Scientist: A tryptophan sits on a strand of our target, the ribosomal silencing factor RsfS from Clostridia, and the starting nanobody reaches it with both CDR1 and CDR2.

The target: MESNQNLAEEIGRLIDSKKGDDIVILDLRGISSVADYFVIASGNSDRQVVAIADHVEDELAKHGIYSKYKDGMKTGRWVVIDYHDILVHIFHKEERDYYNLERLWNDAKKIVLTVDSKGSIHYN

The starting nanobody: QVQLVESGGGLVQPRGSLRLSCAASGFTSEIKIRSWYRQAPGKEREMVSTIILPTGVANYSDSVKGRFTISRDNAKNTVYLHMNSLKPEDTAVYYCNAQLFGEEPWGQGTQVTVSS

This is the structural model for those sequences.
């Protein structure tokens, strides 16, 4: 089984492929007993947020990876997808700034993820 | 509107335990995050614990990790703070807070006093 970090990075790549913005991975290992990682990203509209979430689920399902729980698809303002050790948070950009999960978990290691035109992941 | 009411505060001996409750009423379906804060006399209000309601994922300040646990009962619109191994330094007014888009209501607070 690939590490949860590799899965979190692949989720980031999937989000980027649907033009999700500001993709961040928070490493919660040693901080939370419920999850190892948050993957946080933004969409510019509620429809894009839902489309990103659907894309992530559809692609992971091709590899036999299924979410345990999902919330927020009806509004497209804050979608949470629960992959057990990885929690995916896709926000409408306005709600991302308001809830500011990165500030709430400011003691977590933060990895800003960028994907270049060739699909390669770069960290900041 | 959302209203928050804390309860369960009181006087407790060191190393004792206490459970605080924070009941939410009103238009509660939009609440995504619930938190506990505390303010000791002469000090700034500080975060104690935060929970994301859909998933149950919680965070704690360093001063309470391992001793306090936040939990939720979504059916009752209530969050709890389970406080164990209490110290005199935990003496404070404890406030609950909720976050929903555009609003951040606060409760009135409940006093916790840990005798020295």
């Amino acid at each position: 089984m690939e590490s949860n970090q590799n899965l979190a990075e692949e989720i980031g790549r999937l989000i980027d492929s649907k033009k999700g913005d500001d993709i961040v991975i928070l490493d919660l290992r040693g901080i939370s007993s419920v999850a190892d990682y948050f993957v946080i990203a933004s969409g510019n509209s509620d429809r894009q947020v839902v489309a990103i979430a659907d894309h992530v689920e559809d692609e992971l399902a091709k590899h036999g990876i299924y979410s345990k729980y999902k919330d927020g698809m009806k509004t497209g303002r804050w979608v949470v997808i629960d992959y057990h050790d990885i929690l995916v948070h896709i926000f409408h950009k306005e709600e991302r700034d308001y809830y500011n999960l990165e500030r709430l978990w400011n003691d977590a290691k933060k990895i800003v993820l960028t994907v270049d035109s060739k699909g390669s992941i770069h960290y900041n | 509107q959302v209203q928050l009411v804390e309860s369960g505060g009181g006087l407790v001996q060191p190393r004792g335990s206490l459970r605080l409750s924070c009941a939410a009423s009103g238009f509660t379906s939009e609440i995504k995050i619930r938190s506990w804060y505390r303010q000791a006399p002469g000090k700034e209000r500080e975060m104690v614990s935060t929970i994301i309601l859909p998933t149950g994922v919680a965070n704690y300040s360093d001063s309470v990790k391992g001793r306090f646990t936040i939990s939720r009962d979504n059916a009752k619109n209530t969050v709890y703070l389970h406080m164990n191994s209490l110290k005199p330094e935990d003496t404070a007014v404890y406030y609950c807070n909720a976050q929903l888009f555009g609003e951040e209501p606060w409760g009135q607070g409940t006093q916790v006093t840990v005798s020295s």

Colleague: That is Trp78, numbering each chain sequentially rather than by an antibody scheme. All structures and binding effects here are computed, not measured. Swapped residues are the binder's, and their partners are the target's.

Scientist: The first candidate pairs Ile52→Gln with Asn59→Leu in CDR2. Ile52 nestles among Phe38, Trp78, Leu101 and Trp105, while Asn59 touches Trp105 and hydrogen-bonds to the Leu104 backbone.

Colleague: Predicted binding is sharply reduced, with no reliable docking. A polar amide may suit that hydrophobic cluster poorly, though the swaps are not separated.

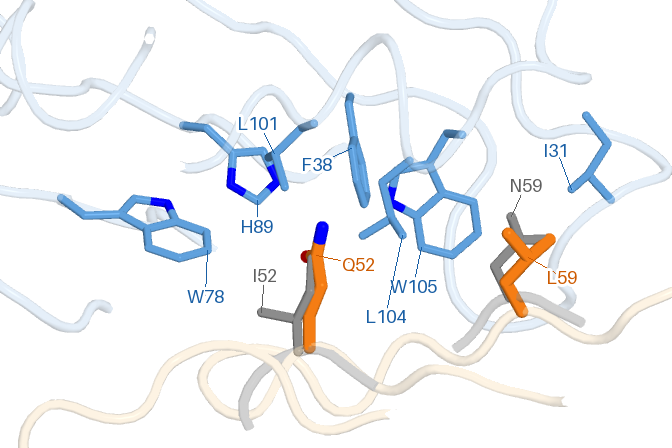
Ile52→Gln and Asn59→Leu near target Phe38, Trp78 and Trp105, with old side chains gray, new ones orange and target residues blue. These views use one predicted model apiece and draw its polar contacts as dashes; some don't hold up in repeat predictions, and the text doesn't count them.

Scientist: What about Glu30→Ser in CDR1? The glutamate only grazes Tyr99.

Colleague: It is predicted to be harmless, without a gain. Serine is just as peripheral, so the starting design remains the parent.

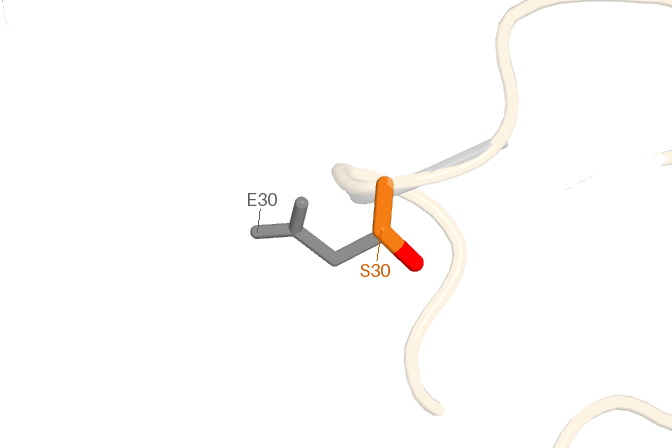
Glu30→Ser, with no target residue near enough to draw.

Scientist: And Asn59→Leu alone, replacing the amide that bonds to Leu104?

Colleague: Predicted binding is unchanged. Leucine rests against Leu104 and Trp105, perhaps offsetting the lost bond. That points to Gln52 as the likelier problem in the earlier pair.

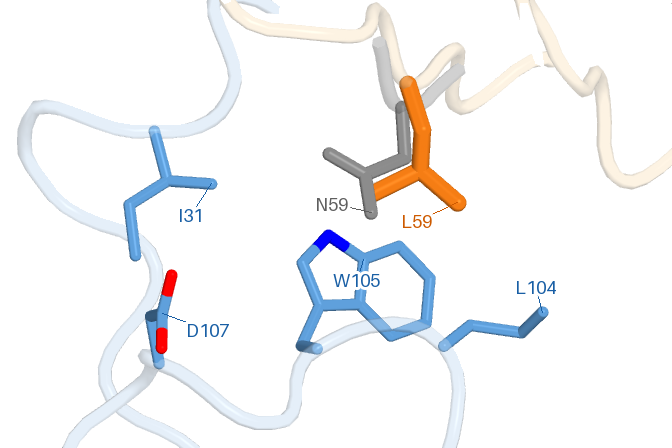
Asn59→Leu beside target Leu104, Trp105 and Asp107.

Scientist: Next come Ile33→Tyr in CDR1 and Phe101→Leu in CDR3. Ile33 touches Trp78 and Tyr99. Phe101 lies along helical Glu94, Glu95 and Tyr98, its backbone bonded to Tyr99.

Colleague: Together they are predicted to be very harmful, and the complex becomes uncertain. Tyrosine might crowd its aromatic neighbours, or leucine might cover the helix less well.

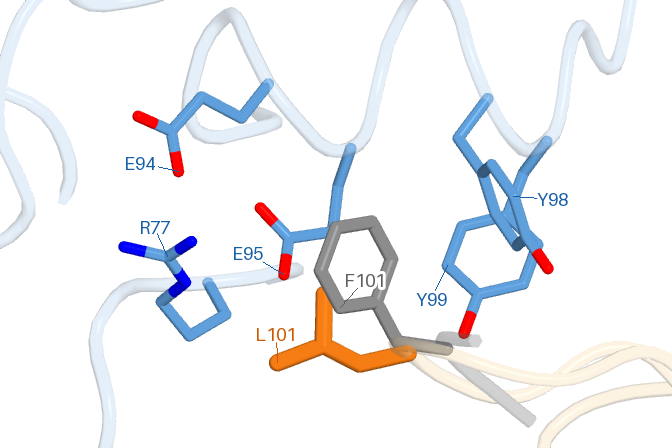
Phe101→Leu near target Glu94, Glu95 and Tyr98.

Scientist: What does Gln99→Met do in CDR3? The glutamine leans on the target's Tyr99.

Colleague: Predicted binding is greatly improved, making this the parent. Methionine reaches both Tyr98 and Tyr99, and a flexible nonpolar chain plausibly suits those rings. Elsewhere, the binder's Thr50 gains Trp105 and its Lys32 gains Val80.

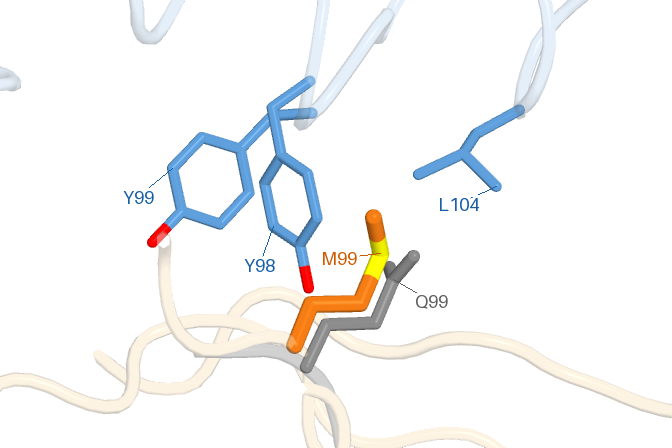
Gln99→Met with target Tyr98, Tyr99 and Leu104.

Scientist: Now Pro54→Lys with Asn59→His, both in CDR2. In this parent, Pro54 touches Tyr69 and Asp71, and Asn59 bonds to Asp107 as well as Leu104.

Colleague: Predicted binding is strongly reduced. Lys54 forms a salt bridge with Asp71 and bonds to the Trp78 backbone, but the binder's Lys32 loses its own bridge to Asp71. His59 keeps the Asp107 bond and drops the one to Leu104. Either swap could be responsible.

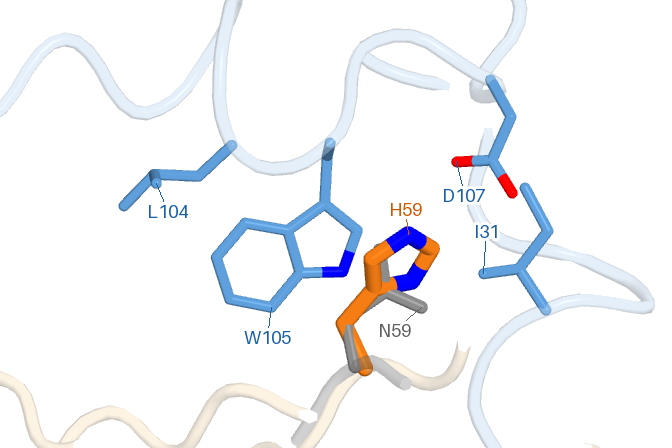
Asn59→His near target Leu104, Trp105 and Asp107.

Scientist: Suppose that proline beside Tyr69 and Asp71 changes alone, as Pro54→Arg?

Colleague: That is predicted to be helpful, and it carries forward. Arginine takes over the Asp71 bridge from the binder's Lys32, lies against Trp78 and bonds to its backbone. A long cationic side chain seems to suit an acid next to an aromatic ring.

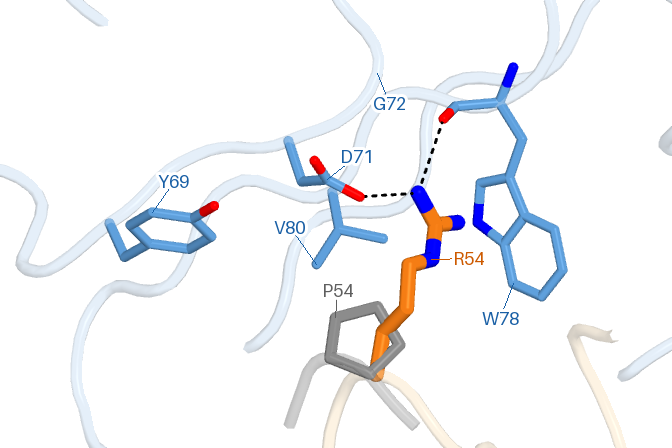
Pro54→Arg among target Tyr69, Asp71 and Trp78.

Scientist: Then Thr55→Val in CDR2 with Phe101→Tyr? Thr55 touches Leu87, and Phe101 covers Glu94, Glu95 and Tyr98.

Colleague: Predicted binding is improved, so both join the parent. Val55 meets Tyr69, Val80 and Leu87, while Tyr101 keeps phenylalanine's contacts. Trading a hydroxyl for a methyl should suit that nonpolar strand surface, but neither swap can take sole credit.

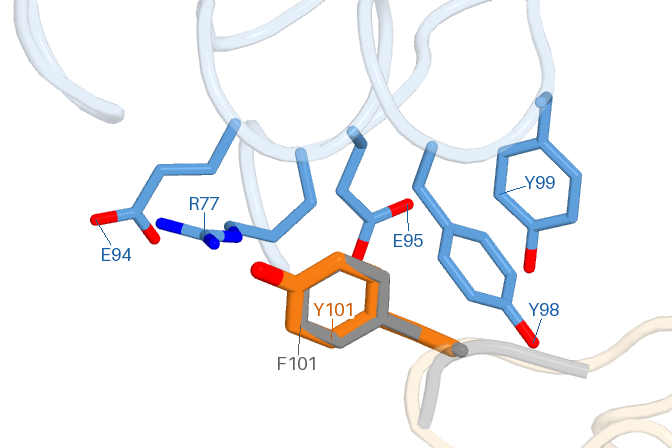
Phe101→Tyr alongside target Glu94, Glu95 and Tyr98.

Scientist: What happens with Arg54→Pro? Arginine now touches Tyr69, Trp78 and Val80, besides bridging to Asp71.

Colleague: The reversal is predicted to be very harmful. Proline keeps only Tyr69, and the binder's Val55 loses Leu87, suggesting the neighbouring fit suffers too.

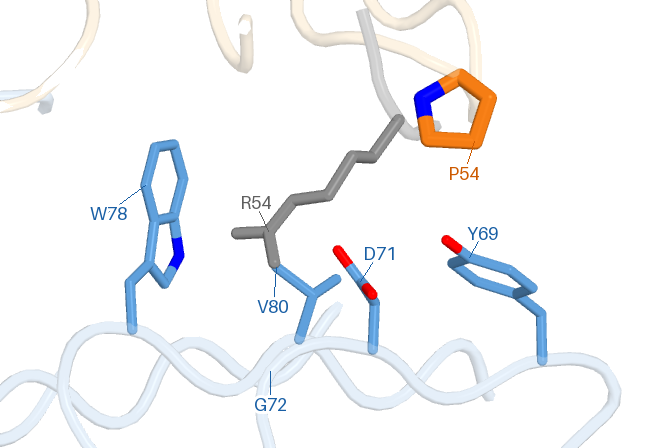
Arg54→Pro near target Tyr69, Asp71 and Trp78.

Scientist: And Arg54→Trp, in that same spot between Asp71 and Trp78?

Colleague: Here predicted binding is reduced. Tryptophan touches Asp71, Trp78 and Val80, but lacks the salt bridge, the backbone bond and the Tyr69 contact. Its rigid bulk may fit less well.

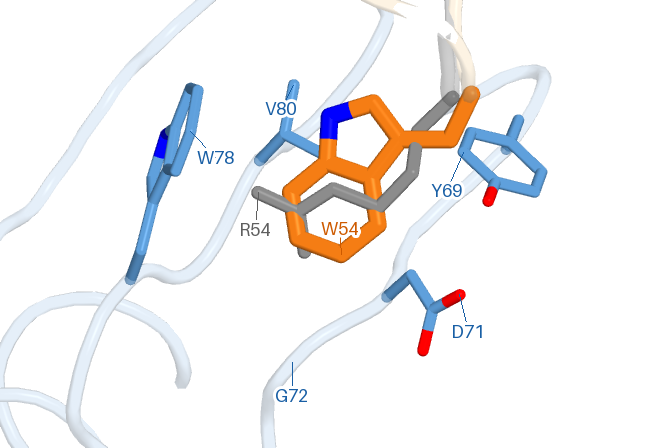
Arg54→Trp beside target Asp71, Trp78 and Val80.

Scientist: Consider Lys32→Met in CDR1 with Val55→Trp. Lys32 rests on Trp78 and Tyr99, and Val55 on Tyr69, Val80 and Leu87.

Colleague: The pair leaves predicted binding much reduced. Met32 keeps lysine's partners, but Trp55 misses Tyr69, and the binder's Arg54 loses Tyr69 and Trp78. The large ring may displace the loop, although the lost charge could also matter.

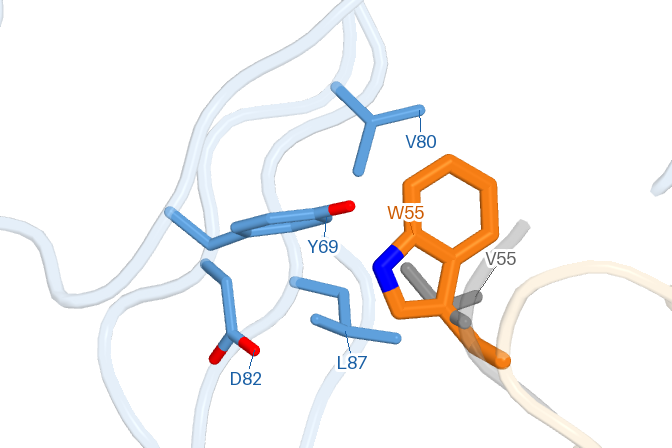
Val55→Trp near target Tyr69, Val80 and Leu87.

Scientist: How about Arg54→Val, replacing the residue that bonds to Asp71 and Trp78?

Colleague: It is predicted to be harmless, though Arg54 stays. Valine simply touches Tyr69 and Asp71, so the salt bridge appears dispensable. The contacts don't fully explain why valine is tolerated when proline and tryptophan are not.

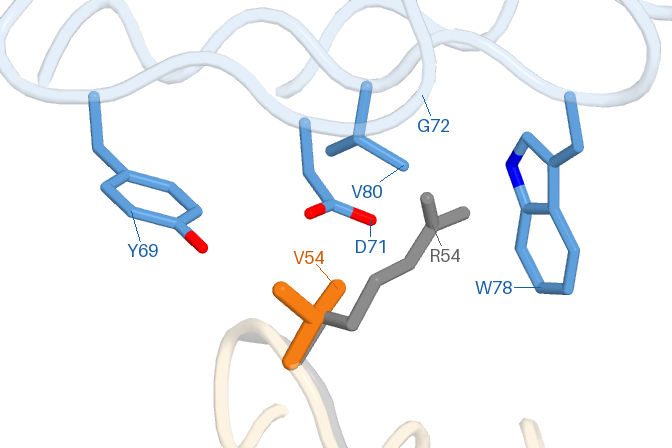
Arg54→Val with target Tyr69, Asp71 and Trp78.

Scientist: Take Ile52→Ala with Ala58→Pro in CDR2. Ile52 sits amid Phe38, Trp78, Leu101 and Trp105, whereas Ala58 just brushes Trp105.

Colleague: Predicted binding is drastically reduced, and no dependable complex emerges. Alanine could leave a hydrophobic cavity, and proline could distort the backbone.

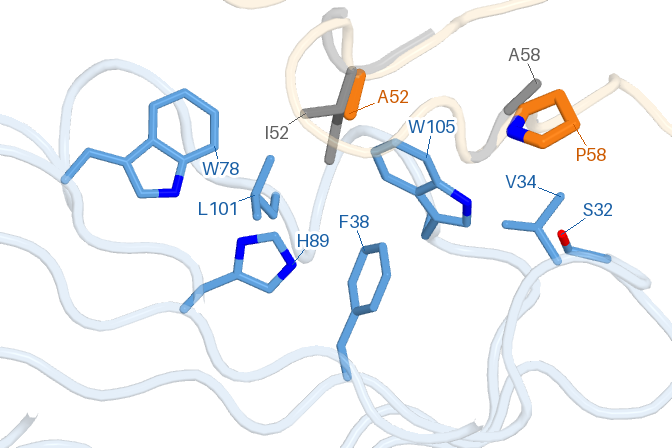
Ile52→Ala and Ala58→Pro near target Phe38, Trp78 and Trp105.

Scientist: And Asn59→Phe? Asparagine still touches Trp105 and bonds to Leu104 and Asp107.

Colleague: That swap is predicted to be harmful. The ring meets Leu104 and Trp105 without either bond, while the binder's Ile33 loses Leu104 and its Thr50 shifts off Trp105. Since leucine is tolerated in the starting design, bulk may matter more than polarity.

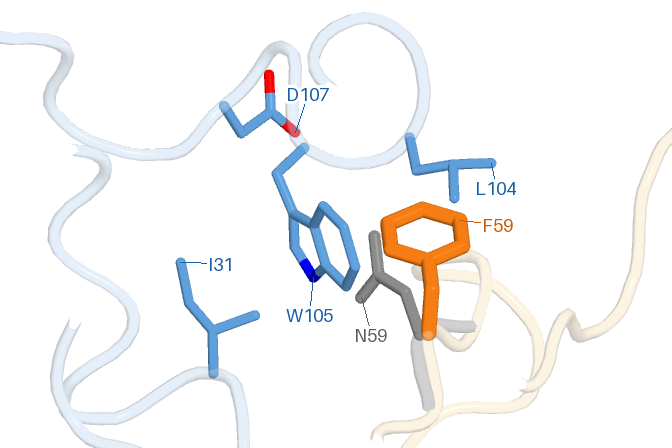
Asn59→Phe beside target Leu104, Trp105 and Asp107.

Scientist: What of Val57→Ala in CDR2 with Met99→Gln? Val57 touches Val34, Phe38, Leu87 and Trp105, and Met99 spans Tyr98 and Tyr99.

Colleague: Predicted binding is unchanged, so the parent stands. Ala57 retains only Phe38, and Gln99 only Tyr99. The contacts don't explain this tolerance; methionine's earlier advantage may depend on the surrounding sequence.

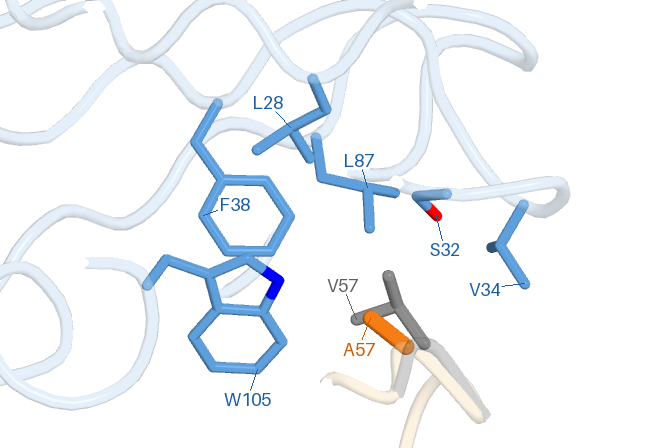
Val57→Ala near target Val34, Phe38 and Leu87.

Scientist: Now Tyr101→Lys, where the ring lies along Glu94, Glu95 and Tyr98?

Colleague: The prediction is neutral, and tyrosine stays. Lysine keeps Tyr98 and forms a salt bridge with Glu95, but approaches the positive Arg77, and the binder's Glu103 loses its backbone bond to Tyr98. Gains and losses may cancel.

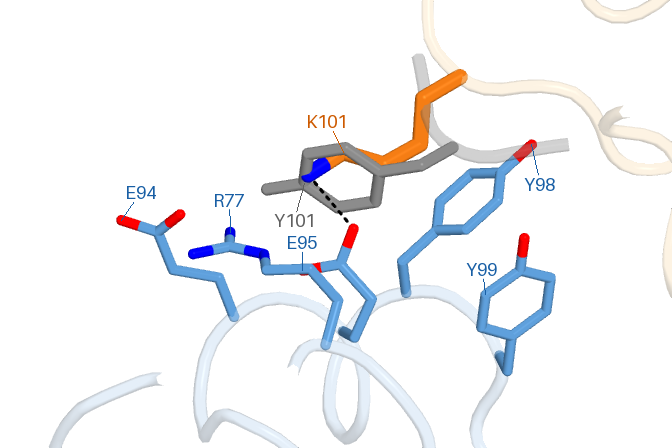
Tyr101→Lys with target Arg77, Glu95 and Tyr98.

Scientist: And Val55→Ile, at the patch formed by Tyr69, Val80 and Leu87?

Colleague: Again, predicted binding is unchanged. Isoleucine keeps Tyr69 and Val80 but not Leu87, so the extra carbon seems to add nothing.

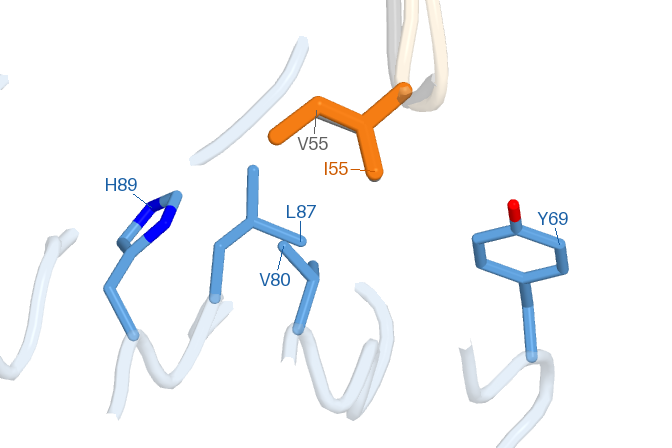
Val55→Ile near target Tyr69, Val80 and Leu87.

Scientist: Which design comes out best overall?

Colleague: The one carrying Pro54→Arg, Thr55→Val, Gln99→Met and Phe101→Tyr. Its modelled interface is confident, and predicted binding is greatly improved over the start.

Its sequence: QVQLVESGGGLVQPRGSLRLSCAASGFTSEIKIRSWYRQAPGKEREMVSTIILRVGVANYSDSVKGRFTISRDNAKNTVYLHMNSLKPEDTAVYYCNAMLYGEEPWGQGTQVTVSS

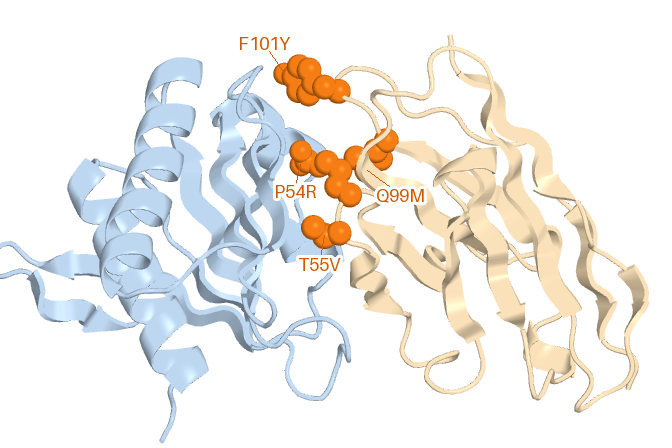
The final complex, with the target pale blue, the binder pale orange and side chains that differ from the start as orange spheres.

Scientist: So what does this target want from a binder?

Colleague: The predictions favor nonpolar side chains of moderate size against its aromatic surface. The binder's Ile52 fills the cluster of Phe38, Trp78, Leu101 and Trp105, with Ile33 nearby and valine or isoleucine at 55 covering Tyr69 and Val80. At 54 they favor arginine beside Asp71, with valine comparable, and at 59 asparagine, with leucine tolerated in the starting design. Against the target's Tyr98 and Tyr99, methionine suits position 99, though perhaps not in every context, and 101 accepts an aromatic ring or lysine.

They disfavor proline or tryptophan at 54 and phenylalanine at 59. On the weaker evidence of paired swaps, they also argue against a polar or tiny residue at 52 and large rings at 33 or 55.